How can a binder grip helices whose exposed face mixes oily and charged side chains? It has to cover leucines and aromatic rings while leaving the neighbouring arginines, lysines and glutamate with water or a polar partner. That is the problem posed here by a sequence from a nematode sorting nexin/Vps5-like C-terminal domain-containing protein, and the binder is a nanobody.

Target: MQDLLYRRLRCLANYEAANKNLERARGRNKDIQKAETEQQEACKKFEDISALAKTELKDLKKRRVLAFKKNLADLADLEIKHAKV

Starting nanobody: QVQLVESGGGLVQPGGSLRLSCAASGFSISSYAMSWVRQAPGEGFEWVSSIFSSGFRPDGDSAKGRFTTSRDDAKNTLYLQMSNLQPEDTGVYYCATLIRDSGGGPEISWGQGTQVTVSS

Here is the predicted structure of the unmutated complex.
Amino acid sequence: MQDLLYRRLRCLANYEAANKNLERARGRNKDIQKAETEQQEACKKFEDISALAKTELKDLKKRRVLAFKKNLADLADLEIKHAKV
Amino acid sequence: QVQLVESGGGLVQPGGSLRLSCAASGFSISSYAMSWVRQAPGEGFEWVSSIFSSGFRPDGDSAKGRFTTSRDDAKNTLYLQMSNLQPEDTGVYYCATLIRDSGGGPEISWGQGTQVTVSS
Repeated sequence: MQDLLYRRLRCLANYEAANKNLERARGRNKDIQKAETEQQEACKKFEDISALAKTELKDLKKRRVLAFKKNLADLADLEIKHAKV
Repeated sequence: QVQLVESGGGLVQPGGSLRLSCAASGFSISSYAMSWVRQAPGEGFEWVSSIFSSGFRPDGDSAKGRFTTSRDDAKNTLYLQMSNLQPEDTGVYYCATLIRDSGGGPEISWGQGTQVTVSS
């Protein structure tokens, strides 16, 4: 399980909880500004971890493609060496 | 016991459509944000989409608007409608959520996944 997946799921849950808390604060007409600030912070954290996760996945895919190409080249070189007497 | 079971995958041609289902048991999805993730062979997990218990989708459209996530809380089921599928969409699709375990902290709950293969 990737640590980034867990962190993103936790940020998602926190963002939902902050939205629900803001609805409750508006319903009781109390602590609205605090609930709004917390909701904005939770949204920001979710957006930040989402952007980080996309960047890390993109970088990982790029590195795996480069490593795969190198492994194929190394295998081809090894096969050439083994074919020479 | 908490369980998620993905289904609806299969082999489709490019441009095709599939509807994935995620049947939950042992808890009610009505109180949880739910997510779809996918994994191609030899790759990391890719986030596909999320949906709040309210039905709000905080990620917006996924796959350039080709995938739509929905939930049916009465059937305790999450859905992913996929359209105009392309070979790069190939992978195992999982639904996931965080559920508090008996050890105190939340842990990821997800199923065994359903295979989607897009090939001509």

All structures and effects here come from comparing computer predictions, and none is measured. Residues are numbered sequentially along each chain, without an antibody scheme. Swaps are always in the binder, mostly in its loops CDR1, CDR2 and CDR3. Each variant is compared with the reference, the best design so far, which is initially the starting nanobody.

## Variant 1

Does F52I + D59E + L98W strengthen the binder's hold on the target?

Result: No, predicted binding is far weaker. In the reference, CDR2's F52 rests on target L12, Y15 and E16, and its D59 forms a salt bridge with target R8. CDR3's L98 lies against target Y6, L9 and R10. The variant has no dependable pose, so the lost ring, longer acid and bulky tryptophan all remain suspects.

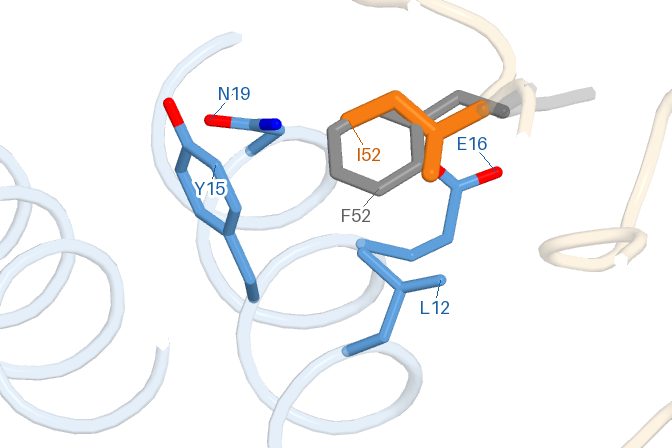
F52I beside target L12, Y15, E16 and N19, with the old side chain gray, the new one orange and target residues blue. Only one of the repeated predictions is pictured each time, with dashes for its possible hydrogen bonds; a bond that most other predictions lack is treated as absent in the text.

## Variant 2

Is complex formation favoured or disfavoured by F52Y + L98Y + E107T?

Result: Strongly disfavoured in the prediction, with no reliable placement of the binder. E107 in CDR3 has no lasting target contact to lose. Suspicion therefore leans toward the tyrosines, which bring hydroxyls into two hydrophobic contacts and extra bulk to position 98.

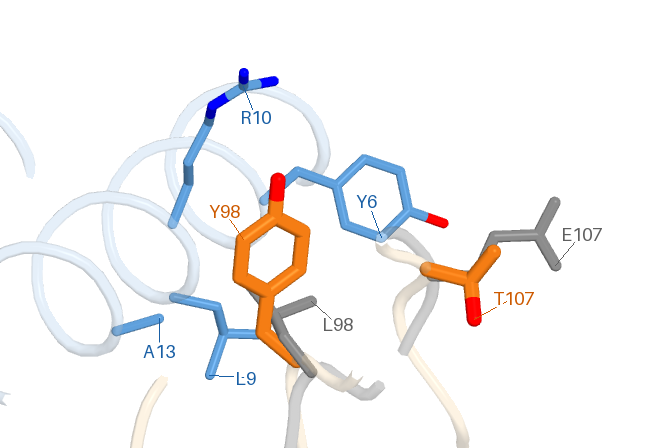
L98Y + E107T near target Y6, L9, R10 and A13.

## Variant 3

Is binding preserved in the S31G + L98I + I108L variant?

Result: No, predicted binding is reduced. Glycine at CDR1 position 31 grazes target E16 and K20 as serine does, and I98 keeps leucine's partners. In CDR3, L108 retains target Y6 but loses target L5 and L9, while framework F45 gains target Q2. Poorer coverage of the leucines may explain the decline, since even isomers fill space differently.

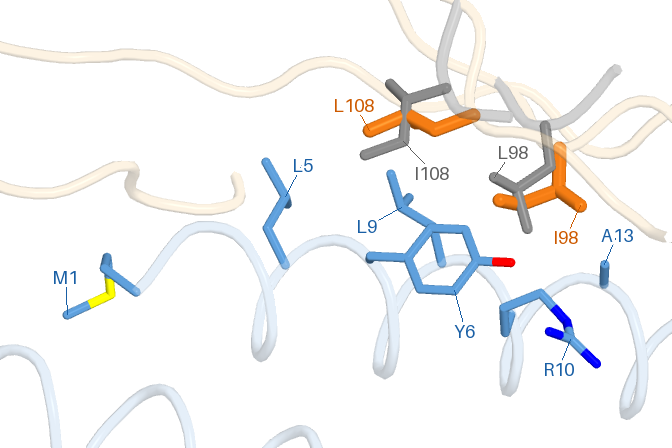
L98I + I108L near target M1, L5, Y6, L9, R10 and A13.

## Variant 4

Does F52V + A96F + I108Q tighten the hold on the target?

Result: No, modelled binding falls sharply and the pose is uncertain. Valine shortens the side chain facing target Y15, and glutamine puts a polar amide where I108 meets target L5, Y6 and L9. In CDR3, A96 only brushes target L9, but a whole ring may overfill that gap.

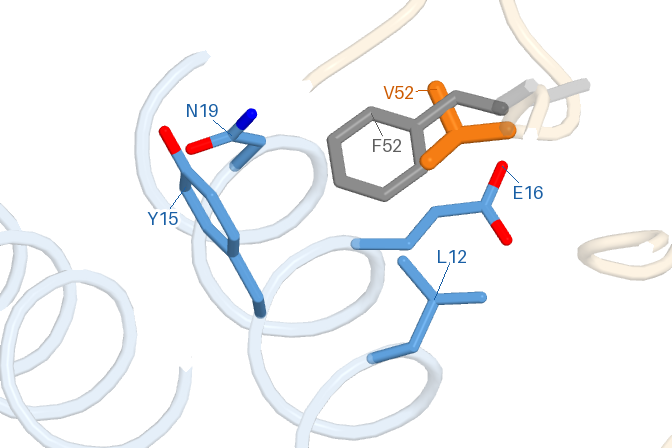
F52V overlaid on the reference pose, with target L12, Y15, E16 and N19.

## Variant 5

Does S50F + D59Y + L98D favour the complex?

Result: It is heavily disfavoured, and the prediction finds no convincing arrangement. The small S50 in CDR2 already touches target L12, so phenylalanine may crowd it. D59Y removes the charge that pairs with target R8. D98 could in principle pair with target R10, but it would also put a charge beside target L9.

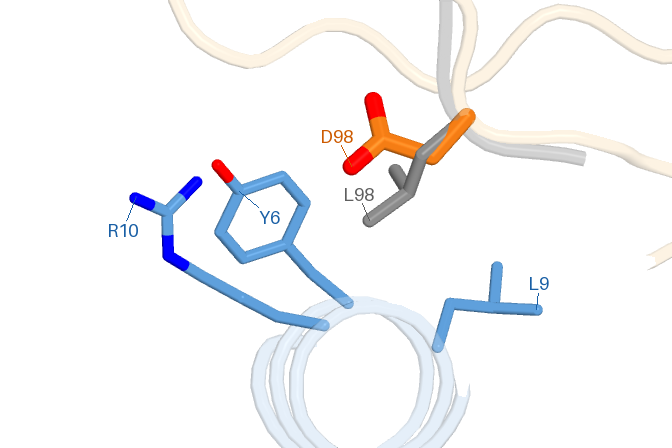
L98D overlaid on the reference pose, with target Y6, L9 and R10.

## Variant 6

Does binding survive S50I + S54Y + L98M?

Result: No, it is predicted to be greatly reduced, with no settled pose. Both CDR2 serines grow, one against target L12 and the other at the fringe of target E16. Methionine keeps position 98 oily but changes its shape. Added hydrophobic surface probably helps only where there is room for it.

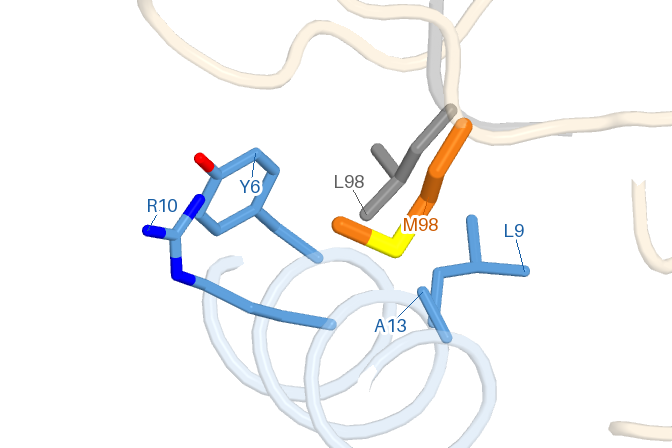
L98M overlaid on the reference pose, with target Y6, L9, R10 and A13.

## Variant 7

Does S53R + L98V + I108F strengthen binding?

Result: No, computed binding is much weaker, and the binder cannot be placed reliably. S53 in CDR2 hydrogen-bonds to target E16 and K20. Arginine might suit the glutamate, but it is long and would repel the lysine. The other swaps shrink one side chain and enlarge another around target Y6 and L9, possibly spoiling that fit.

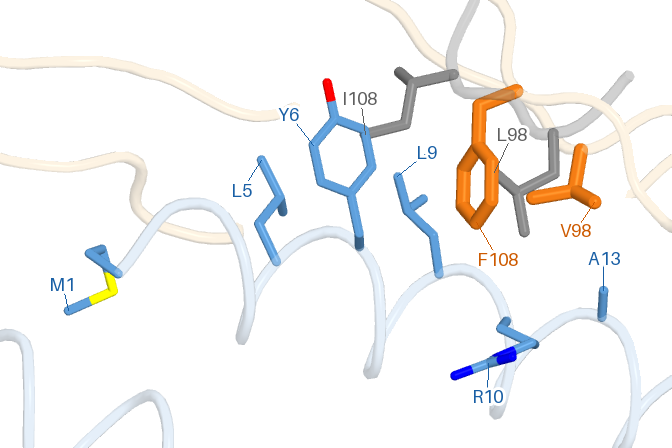
I108F + L98V near target M1, L5, Y6, L9, R10 and A13.

## Variant 8

Is complex formation favoured or disfavoured by S31T + A96P + P106S?

Result: Favoured in the prediction, so this becomes the reference. T31 makes a backbone hydrogen bond to target K20, which serine only grazes. P96 now sits against target L9, suggesting that a compact ring suits the gap left by alanine.

There are costs. CDR3's S106 gives up proline's backbone hydrogen bond to target Y6, D59 loses its bridge to target R8, and I108 loses target L5. The gain belongs to the three swaps together.

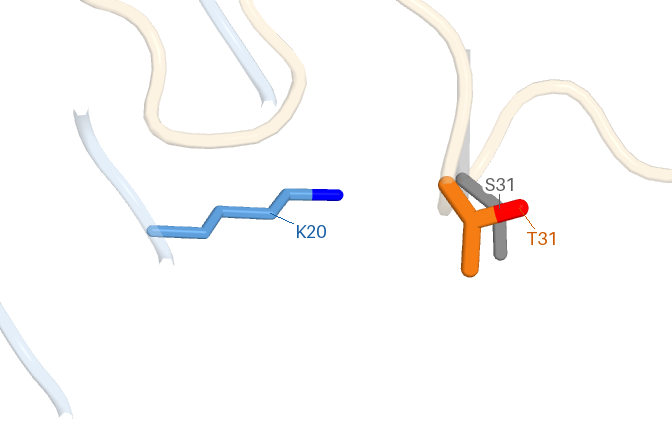
S31T beside target K20.

## Variant 9

Is binding preserved with P96Y + L98S + I108Y?

Result: No, predicted binding drops steeply and no trustworthy pose emerges. All three positions meet target L9 in the reference. Two large tyrosines may crowd that leucine, while serine withdraws most of the oily surface that L98 supplies.

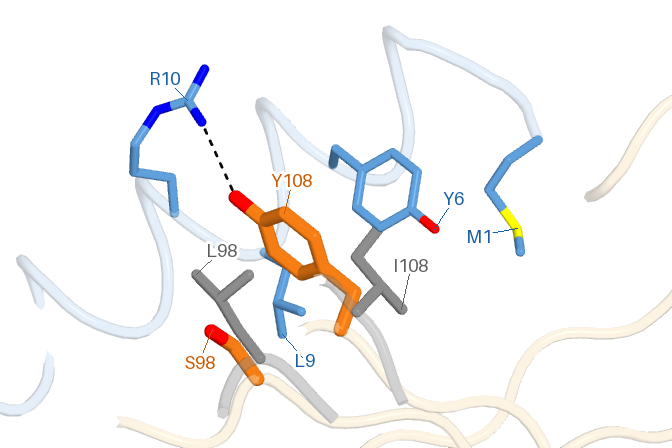
I108Y + L98S near target M1, Y6, L9 and R10.

## Variant 10

Does F52Y + S54G + S106E improve the binder's grip?

Result: No, the predicted grip is far weaker. E106 gains a hydrogen bond to target Y6 and a salt bridge to target R10, and D59 regains target R8. CDR3's R100 hydrogen-bonds to target N14 but also approaches the like charge of target R10.

Meanwhile CDR2 loosens: Y52 keeps target L12 and Y15 but loses target E16, G54 has no steady contact, S53 loses target K20, and P58 leaves target Y15. These losses and the repulsion may outweigh the new polar bonds.

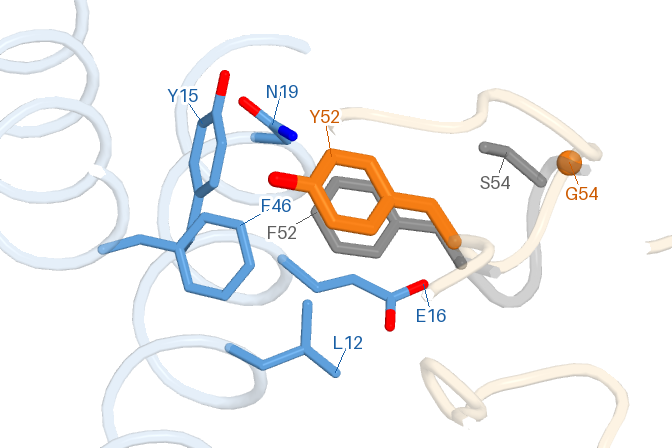
F52Y + S54G near target L12, Y15, E16, N19 and F46.

## Variant 11

Does Y32F + A33N + F52R favour complex formation?

Result: It is strongly disfavoured in the model, which leaves the pose unresolved. In CDR1, Y32 only skims target E16, but A33 fits against target L12 and E16 and bonds to the latter through its backbone. Asparagine may be too large or polar there, and R52 brings a charge to the hydrophobic surface of target L12 and Y15.

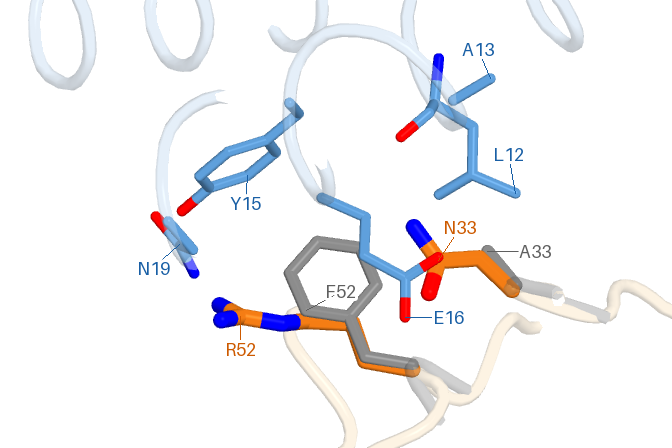
F52R + A33N overlaid on the reference pose, with target L12, A13, Y15, E16 and N19.

## Variant 12

Is binding preserved in the Y32E + F52L + I108V variant?

Result: Preserved and improved, by prediction, making this the new reference. E32 still only skims target E16. L52 keeps target Y15 while releasing target L12 and E16, and the smaller V108 retains target Y6 and L9. Framework W110 gains packing and a hydrogen bond with target Y6, perhaps because valine leaves it room.

A33 loses its backbone bond to target E16, S53 loses target K20, and framework E43 loses target K61. With so many losses, the contacts only partly explain the improvement.

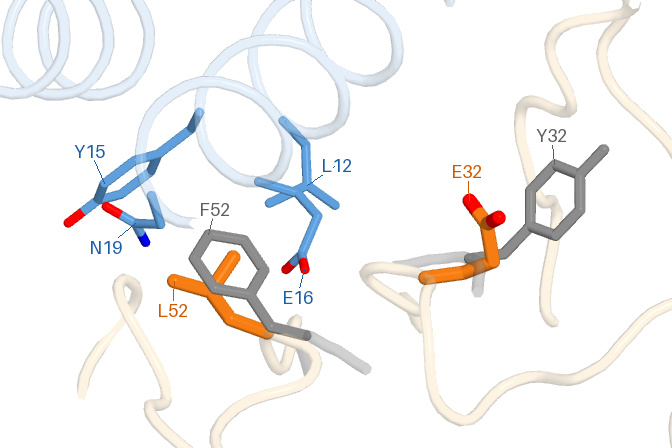
F52L + Y32E near target L12, Y15, E16 and N19.

## Variant 13

Does P58L + D59G + P96L strengthen the hold on the target?

Result: No, predicted binding is far weaker, without a credible pose. P58 in CDR2 nestles against target Y15 and F46, and P96 against target L9. D59, which bridges to target R8 again in this reference, loses its side chain. Removing two prolines and adding a glycine may also make the loops too flexible.

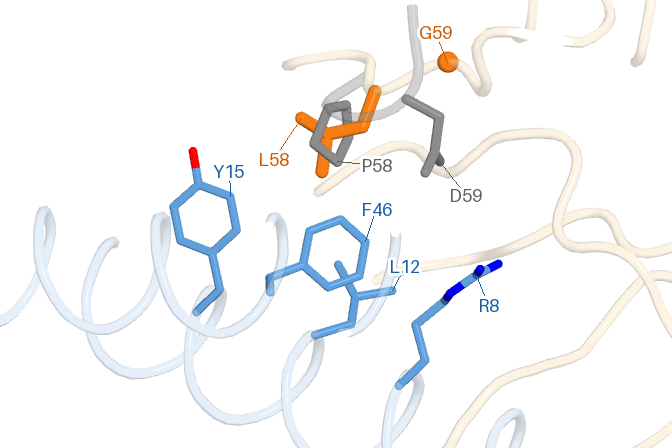
P58L + D59G near target R8, L12, Y15 and F46.

## Variant 14

Is the complex favoured or disfavoured by S50L + D59M + R100Q?

Result: Heavily disfavoured in the computation, with the binder's position uncertain. Methionine cannot form D59's salt bridge to target R8, and glutamine may not reproduce R100's hydrogen bond to target N14. Leucine is another large replacement for S50 in a losing variant, consistent with limited room beside target L12.

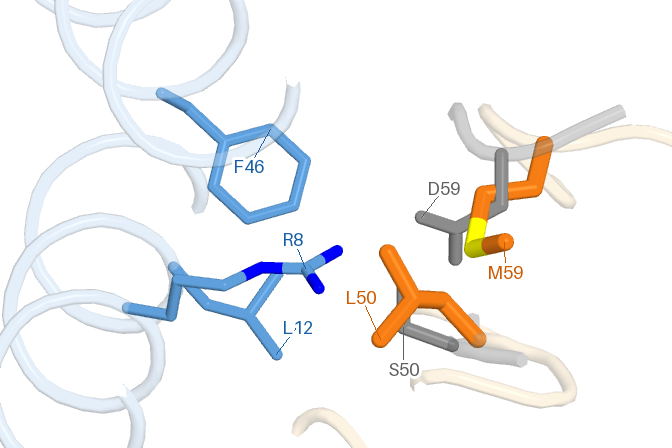
S50L + D59M near target R8, L12 and F46.

## Variant 15

Does binding hold up under M34E + S53N + L98N?

Result: No, it is expected to fall greatly, and no pose is dependable. M34 in CDR1 hardly reaches target L12 and usually points into a nanobody's core, where a charge would be costly. N53 may disturb serine's hydrogen bonds to target E16, while N98 replaces the hydrocarbon now resting on target R10 with an amide.

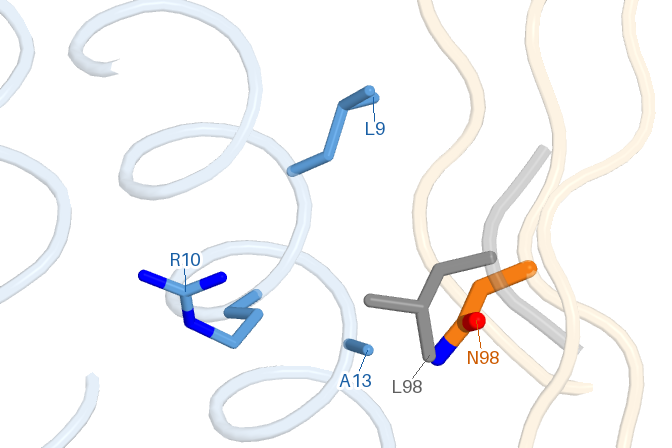
L98N overlaid on the reference pose, with target L9, R10 and A13.

## Variant 16

Does L52N + S53A + P96V strengthen binding?

Result: No, modelled binding is much weaker and the placement doubtful. Asparagine makes the contact with target Y15 polar, and alanine removes the hydroxyl that bonds to target E16. Valine could still cover target L9, but it lacks proline's constraint on the backbone.

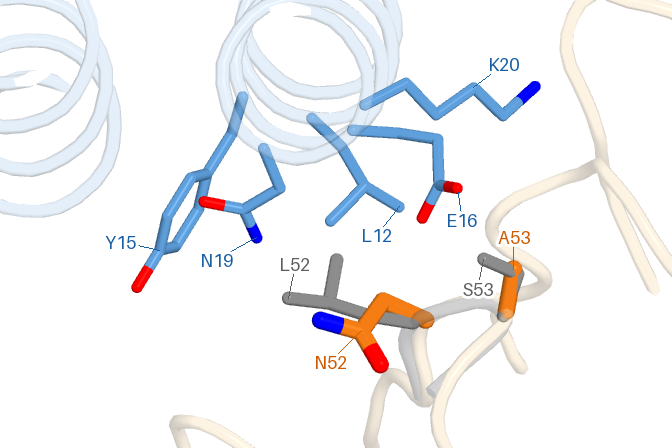
L52N + S53A overlaid on the reference pose, with target L12, Y15, E16, N19 and K20.

## Variant 17

Does T31D + F56M + P96Y favour the complex?

Result: It is strongly disfavoured in the prediction, with no clear pose. Aspartate might attract target K20, although T31 reaches that lysine through its backbone. F56 in CDR2 only brushes target Y15. Tyrosine at 96, also present in Variant 9, may be too bulky beside target L9.

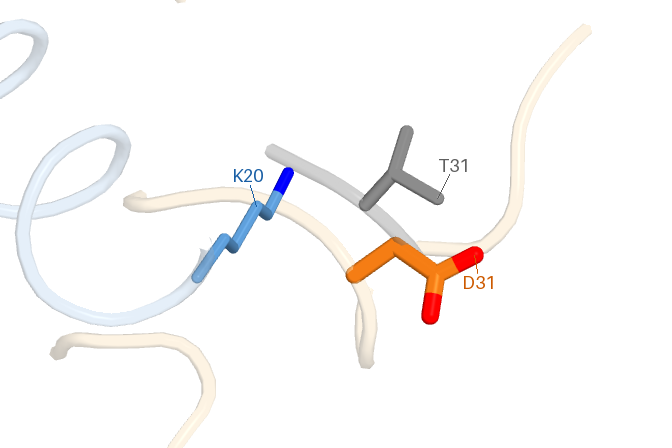
T31D beside target K20.

## Variant 18

Is binding preserved with E32Y + S35W + R100H?

Result: No, predicted binding is greatly reduced and the pose unreliable. E32Y restores the starting residue near target E16, and the shorter histidine may fail to reach target N14. S35 in CDR1 lies just within reach of target L9 and L12, a space that tryptophan probably overfills.

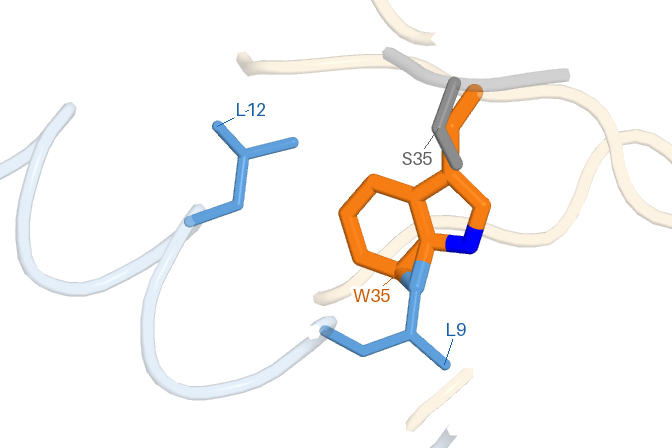
S35W near target L9 and L12.

## What this target asks of a binder

The best design overall is Variant 12, carrying S31T + Y32E + F52L + A96P + P106S + I108V. It is predicted to bind far better than the start, although its modelled interface is only moderately certain.

Final nanobody: QVQLVESGGGLVQPGGSLRLSCAASGFSISTEAMSWVRQAPGEGFEWVSSILSSGFRPDGDSAKGRFTTSRDDAKNTLYLQMSNLQPEDTGVYYCPTLIRDSGGGSEVSWGQGTQVTVSS

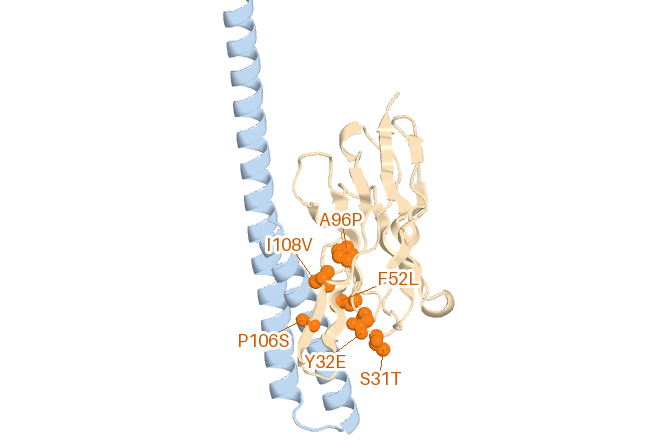
The final complex, with the target pale blue, the binder pale orange and side chains that differ from the start as orange spheres.

The predictions favour close, mostly compact hydrophobic cover for the target's leucines and rings. Binder P96 and V108 meet target L9, A33 and S50 meet target L12, L52 and P58 meet target Y15, and L98 rests on target R10. The framework supplies large rings: binder W47 spans target L5, R8, L9, L12 and F46, while F45 meets target L5 and W110 meets target L5 and Y6.

Around this patch, the predictions favour well-placed polar partners: binder S53 for target E16, the T31 backbone for target K20, D59 for target R8, R100 for target N14 and E43 for target R64.

They argue against bulk at binder positions 35, 50 and 96, rings or an amide at 108, and polar groups at 52. Every variant replacing S53, D59 or L98 also fares worse, while new salt bridges do not guarantee a predicted gain. Because swaps always come in groups, these preferences are inferences, and no single swap is established as the cause of an outcome.